# Designing a minibinder for odorant-binding protein 7

Our starting design is a helical minibinder of 81 residues, which rests its second and third helices against odorant-binding protein 7 from stink bugs (Pentatomidae). Every complex here is a computer model, and every binding outcome is a prediction drawn from it rather than a measurement.

Target sequence: MKYLLLSAVLCYAYAASIDESKNLLKKELQVFGKCMAEGNVTESAVESIFKKGEVPETNQIKCLLACHMKGMGYLSDDGKMDWKKLDEINKIEYVDPEHVKKALEVDAVCSKKVPQNLANACEVGYAVTKCFLDEAKKRNLPIIGPESAQ

Starting binder: NEEIKELIKEAKKYLEELEELAEGGSAAARFYLEVVKSIVEDKVEEIRKVDPDNEEKIAEILKDMAKSLKILLNLMKIWFQ

Binder helix 2 runs along the target's K22, L25, K26, L29 and Q30, and the binder's D42 forms a salt bridge with target K26. Helix 3 covers target residues including F32, G33, M36, A37, E43 and F50. Both helices also reach P146, near the target's C-terminus.

Each mutant carries substitutions in the binder and is compared with the reference, the most favourable design up to that point.

## 1. L72P

Problem: After L72P, how well does this binder bind?

Solution: Much less well than before, the model predicts. The binder's L72, in helix 3, lies against target L29, whereas the mutant cannot be placed reliably on the target. Proline lacks the backbone NH that a helix needs for hydrogen bonding, so it probably distorts helix 3. We keep the starting design.

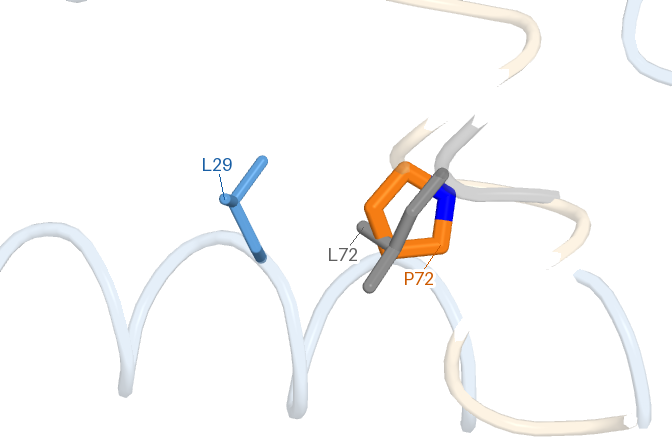
L72P beside target L29, with the old side chain in gray, the new one in orange and the target in blue. These views use one predicted model apiece and draw its polar contacts as dashes; the description keeps to bonds found in a majority of the models.

## 2. K67R+L75A+I78D

Problem: What's the verdict on K67R+L75A+I78D?

Solution: Unfavourable, with far weaker predicted binding. In the reference's helix 3, K67 meets target A37, L75 meets target F32 and E43, and I78 meets target E43, E47 and K51. The mutant has no dependable placement. Alanine removes hydrophobic bulk and aspartate brings negative charge near two glutamates; either could hurt, but this mutant cannot separate them. The reference stands.

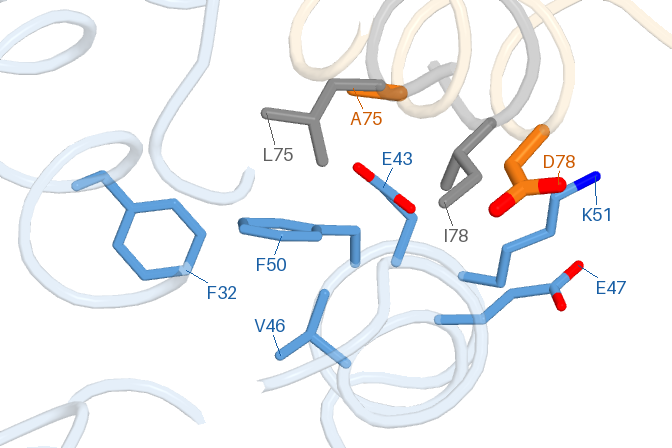
L75A and I78D near target F32, E43, E47 and K51, with the mutant laid onto the reference's pose.

## 3. A28V

Problem: With A28V, is binding to the target tightened or loosened?

Solution: Greatly loosened, by the look of the model. The binder's A28, in helix 2, nestles against target P146 and Q150. With valine, no convincing complex emerges. Its branched side chain may crowd a spot that suits a single methyl group. We retain alanine.

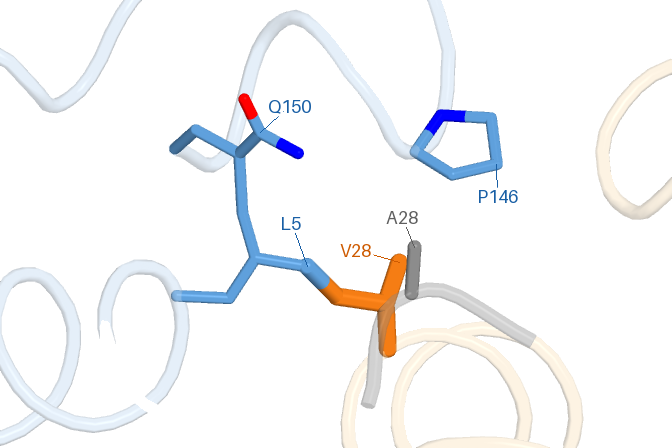
A28V with target P146 and Q150.

## 4. K70V

Problem: Tell me whether K70V affects how the binder binds the target.

Solution: It seems to: predicted binding weakens sharply. The binder's K70, in helix 3, only grazes target E43, yet the mutant's position becomes uncertain. So faint a contact does not explain the drop. Losing a positive charge near E43, or valine's poorer fit to a helix, might contribute. Lysine stays.

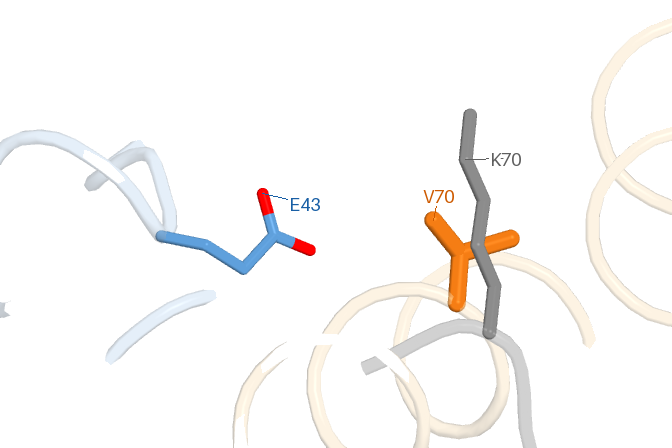
K70V beside target E43.

## 5. L72Y

Problem: After L72Y, how well does this binder bind?

Solution: Probably better than before, according to the model. Tyrosine keeps leucine's contact with target L29. The binder's I39 now reaches L29 too, while its V35 loses target L25. The broad ring plausibly fills the space around L29 more fully. This mutant becomes the reference.

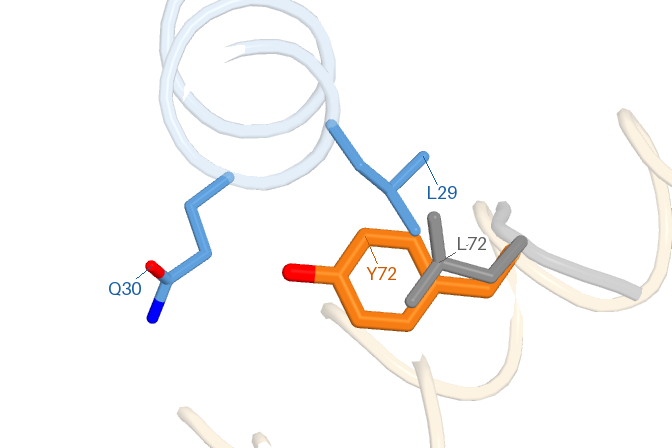
L72Y with target L29 and Q30.

## 6. Y72R

Problem: What's the verdict on Y72R?

Solution: Strongly unfavourable, with much weaker computed binding. The binder's Y72 covers target L29, but with arginine the model finds no trustworthy arrangement. Arginine is large too, so size alone seems insufficient: a charge is probably costly against this hydrophobic residue. Y72 remains.

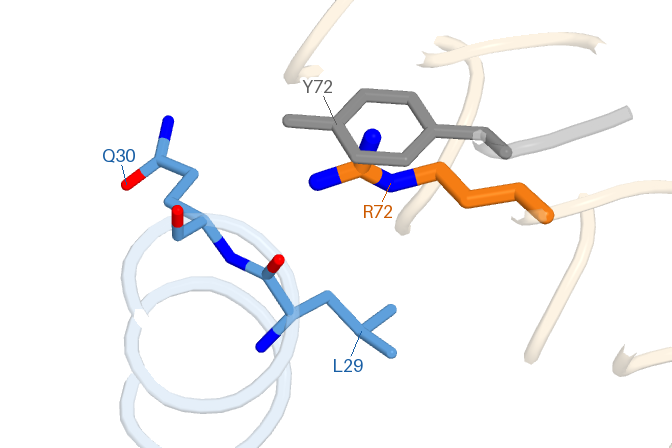
Y72R with target L29 and Q30.

## 7. F31Y

Problem: With F31Y, is binding tightened or loosened?

Solution: Seemingly neither, in the prediction. At this helix 2 position, tyrosine touches target K22, L25 and A149 just as phenylalanine does, and the binder's V35 regains target L25. The added hydroxyl apparently finds nothing useful to do. The reference is unchanged.

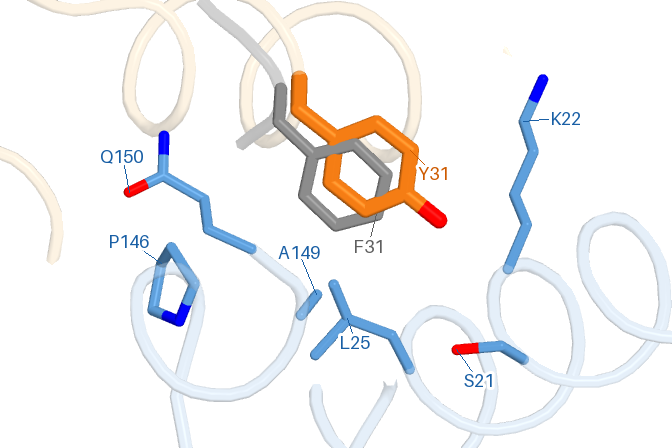
F31Y among target K22, L25, P146 and A149.

## 8. F31M

Problem: Tell me whether F31M affects how the binder binds.

Solution: It seems to: predicted binding improves. Methionine keeps target A149 but gives up the ring's contacts with target K22 and L25. The binder's V35 recovers target L25, and its A28 loses target P146. These contacts do not readily explain the gain, though a flexible side chain may let helix 2 settle more comfortably than either ring does. We carry M31 forward alongside Y72.

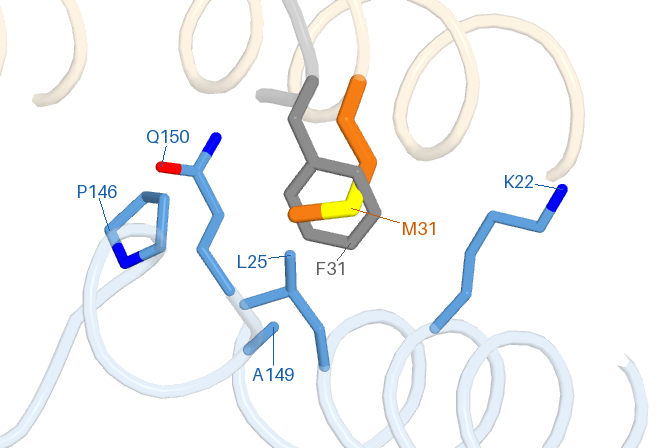
F31M among target K22, L25, P146 and A149.

## 9. I39V+N74L+L75N

Problem: After I39V+N74L+L75N, how well does this binder bind?

Solution: Probably far less well, the model suggests. In the reference, I39 of helix 2 touches target K26, L29 and Q30. On helix 3, N74 hydrogen-bonds to target E43, and L75 meets target F32, M36 and E43. The mutant cannot be positioned with any assurance. Swapping the polar and hydrophobic neighbours plausibly mismatches both, although the shorter valine may share the blame. We keep the reference.

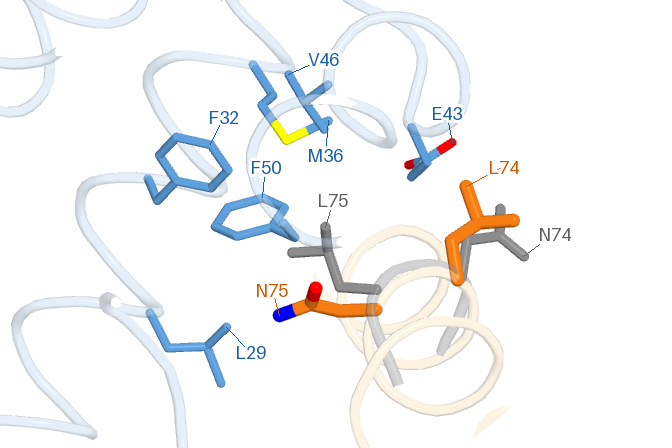
N74L and L75N near target F32, M36 and E43, with the mutant laid onto the reference's pose.

## 10. E34Q+V35Q+W79I

Problem: What's the verdict on E34Q+V35Q+W79I?

Solution: Unfavourable, with a large fall in predicted binding. On helix 2, E34Q reduces a salt bridge with target K22 to a glancing touch, and V35Q keeps target K26 but loses L25. On helix 3, W79I keeps target F50 but loses L29 and P146. The binder's I71 also leaves target G33. Charge pairing and hydrophobic cover diminish together, so this mutant alone cannot tell us which matters. The reference holds.

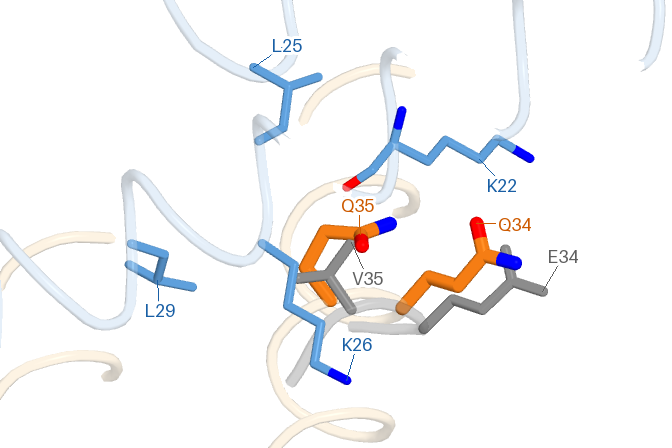
E34Q and V35Q facing target K22, L25, K26 and L29.

## 11. W79I

Problem: With W79I alone, is binding tightened or loosened?

Solution: Apparently neither, as modelled. Isoleucine again keeps target F50 while losing L29 and P146, and the binder's V35 slips off target L25. A smaller hydrophobic residue seems adequate here. The previous mutant's drop therefore probably involves E34Q, V35Q or both, perhaps in combination with W79I. The reference keeps tryptophan.

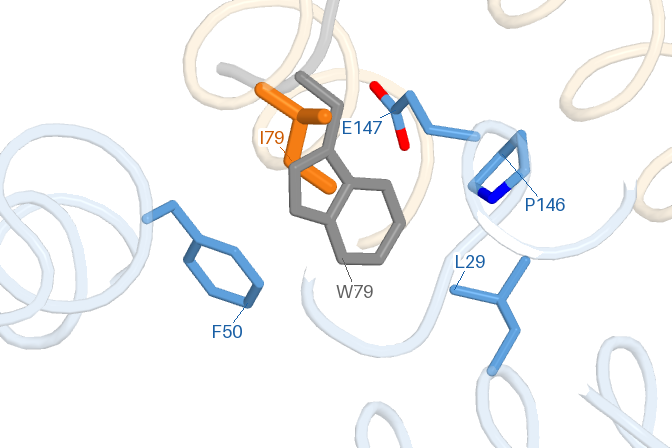
W79I with target L29, F50 and P146.

## 12. K5E

Problem: Tell me whether K5E affects how the binder binds.

Solution: It doesn't appear to, in the model. Position 5 lies in binder helix 1, and neither residue makes lasting contact with the target. Reversing a charge away from the interface seems to matter little. We stay with K5.

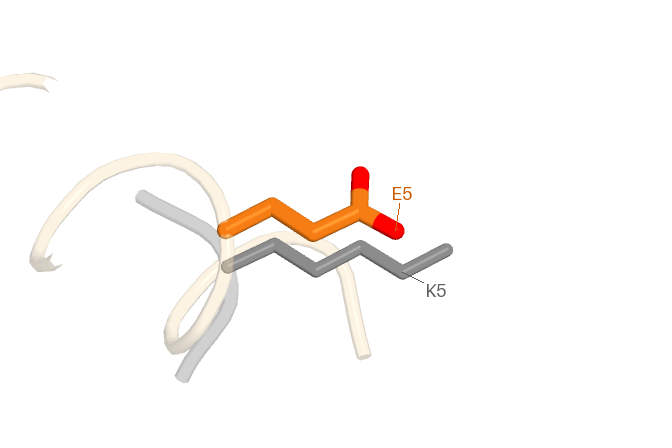
K5E, with no target residue near enough to be drawn.

## 13. L62A

Problem: After L62A, how well does this binder bind?

Solution: Probably about as well as before, by prediction. Neither leucine nor alanine at this helix 3 position engages the target. The binder's A28 regains target P146 while its V35 loses target L25, shifts with no evident net effect. L62A is not carried forward.

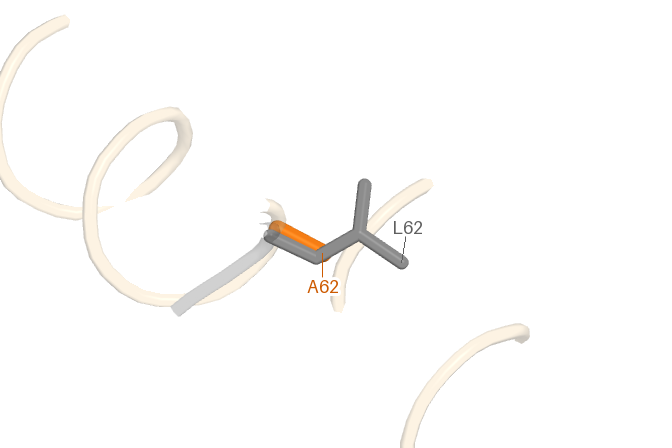
L62A, with no target residue within drawing distance.

## 14. Y72T

Problem: What's the verdict on Y72T?

Solution: Unfavourable, with weaker predicted binding. Threonine still touches target L29, but the binder's V35, I39 and K67 lose target L25, L29 and A37, respectively. Its Y32 and W79 now reach target G145, with Y32 hydrogen-bonding to the backbone. The small side chain seems to let the binder shift. Taken with leucine, proline and arginine, this suggests that position 72 suits a large, uncharged residue compatible with a helix. We keep Y72.

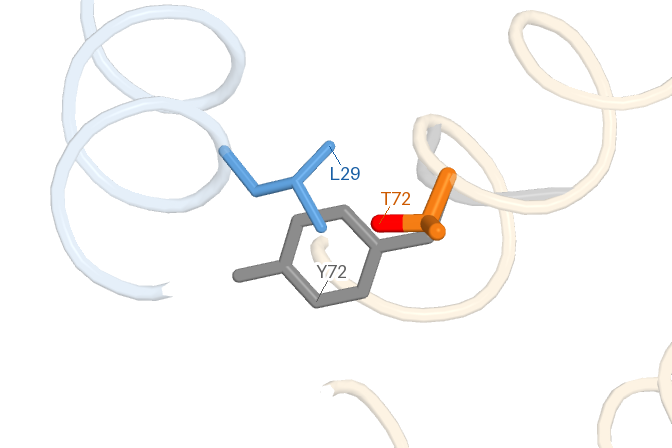
Y72T beside target L29, with the reference binder laid onto the mutant's pose.

## 15. S38E

Problem: With S38E, is binding tightened or loosened?

Solution: Seemingly neither, the model says. The binder's S38, in helix 2, touches and hydrogen-bonds to target K26, whereas glutamate forms salt bridges with target K22 and K26. The charges match, but exposed ion pairs compete with water and may gain little over the hydrogen bond they replace. The reference keeps serine.

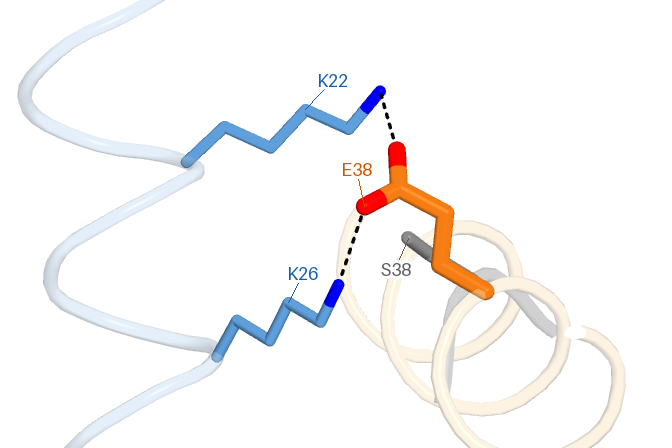
S38E facing target K22 and K26.

## 16. K67R

Problem: Tell me whether K67R affects how the binder binds.

Solution: It doesn't appear to change predicted binding. Both long, positive side chains lean on target A37 from helix 3. Although the reference has changed since mutant 2, this points toward L75A or I78D as the likelier source of that drop. Lysine remains.

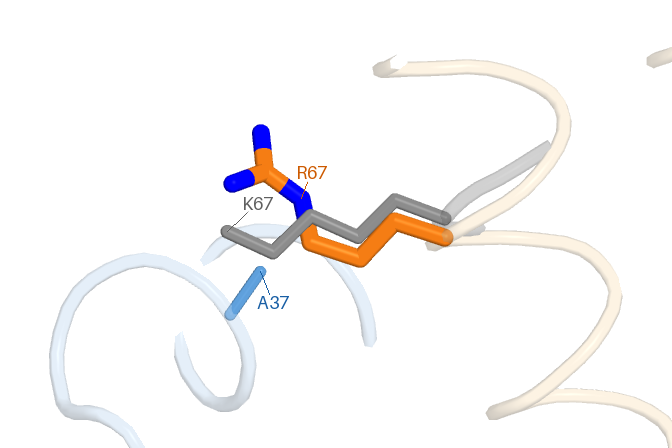
K67R beside target A37.

## 17. L33A+S38E+S68L

Problem: After L33A+S38E+S68L, how well does this binder bind?

Solution: Probably better than before, on the model's evidence. Position 33, in binder helix 2, stays clear of the target, and E38 again trades serine's contact with target K26 for salt bridges to K22 and K26. In helix 3, L68 reaches target G33, which serine does not. The binder's K67 gains hydrogen bonds to target N40 and the backbone of A37, and its Y72 gains one to the backbone of target L29. Meanwhile, binder I39 loses target L29, and binder I71 loses target G33.

Glycine leaves room that leucine could usefully fill. Still, S38E alone changes little and the other substitutions are never tested singly, so the credit belongs to the combination. This mutant becomes the reference.

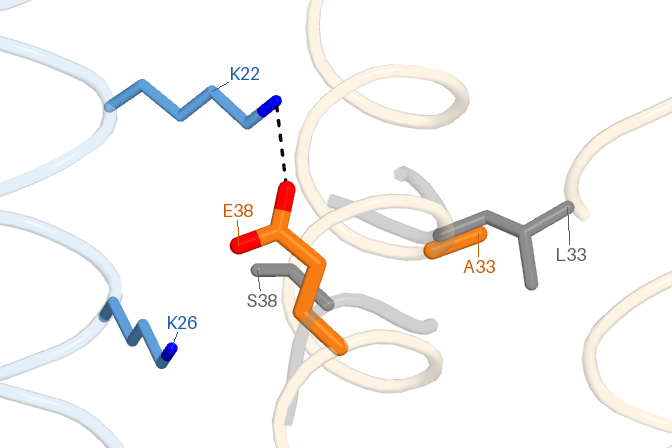
S38E and L33A, with target K22 and K26.

## What this target wants

The best design overall carries F31M+L33A+S38E+S68L+L72Y and is predicted to bind far better than the start, with a confidently modelled interface.

Final binder: NEEIKELIKEAKKYLEELEELAEGGSAAARMYAEVVKEIVEDKVEEIRKVDPDNEEKIAEILKDMAKLLKIYLNLMKIWFQ

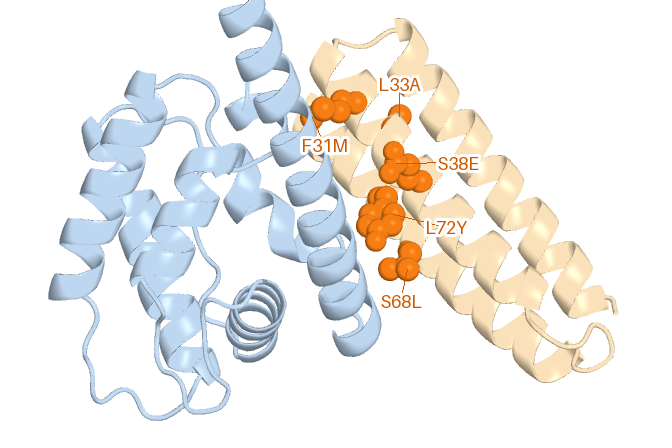
The whole final complex, with the target in pale blue, the binder in pale orange and the side chains that differ from the start as orange spheres.

The predictions favour a largely hydrophobic centre. The binder's Y32, Y72 and W79 surround target L29, its V35 covers target L25, and its L68, I71, L75 and I78 extend the contact over target G33, M36, F32 and F50. The clearest preference is for a large, uncharged residue at binder position 72, where tyrosine does best among those tried. Position 79 tolerates isoleucine, position 31 favours methionine over aromatic rings, and position 28 favours small alanine over valine.

Around that centre, the favoured design matches polar groups. Binder E34, E38 and D42 pair with target K22 and K26, though serine serves about as well at 38 when tested alone. Binder N74 hydrogen-bonds to target E43, and position 67 accepts lysine or arginine.

The predictions argue against proline, arginine or threonine at binder position 72, and against valine at 28 or 70. Less certainly, because the evidence comes from combined substitutions, they discourage removing the charge at 34, making 74 hydrophobic, or putting small or polar residues in place of the hydrophobic ones at 35, 75 and 78.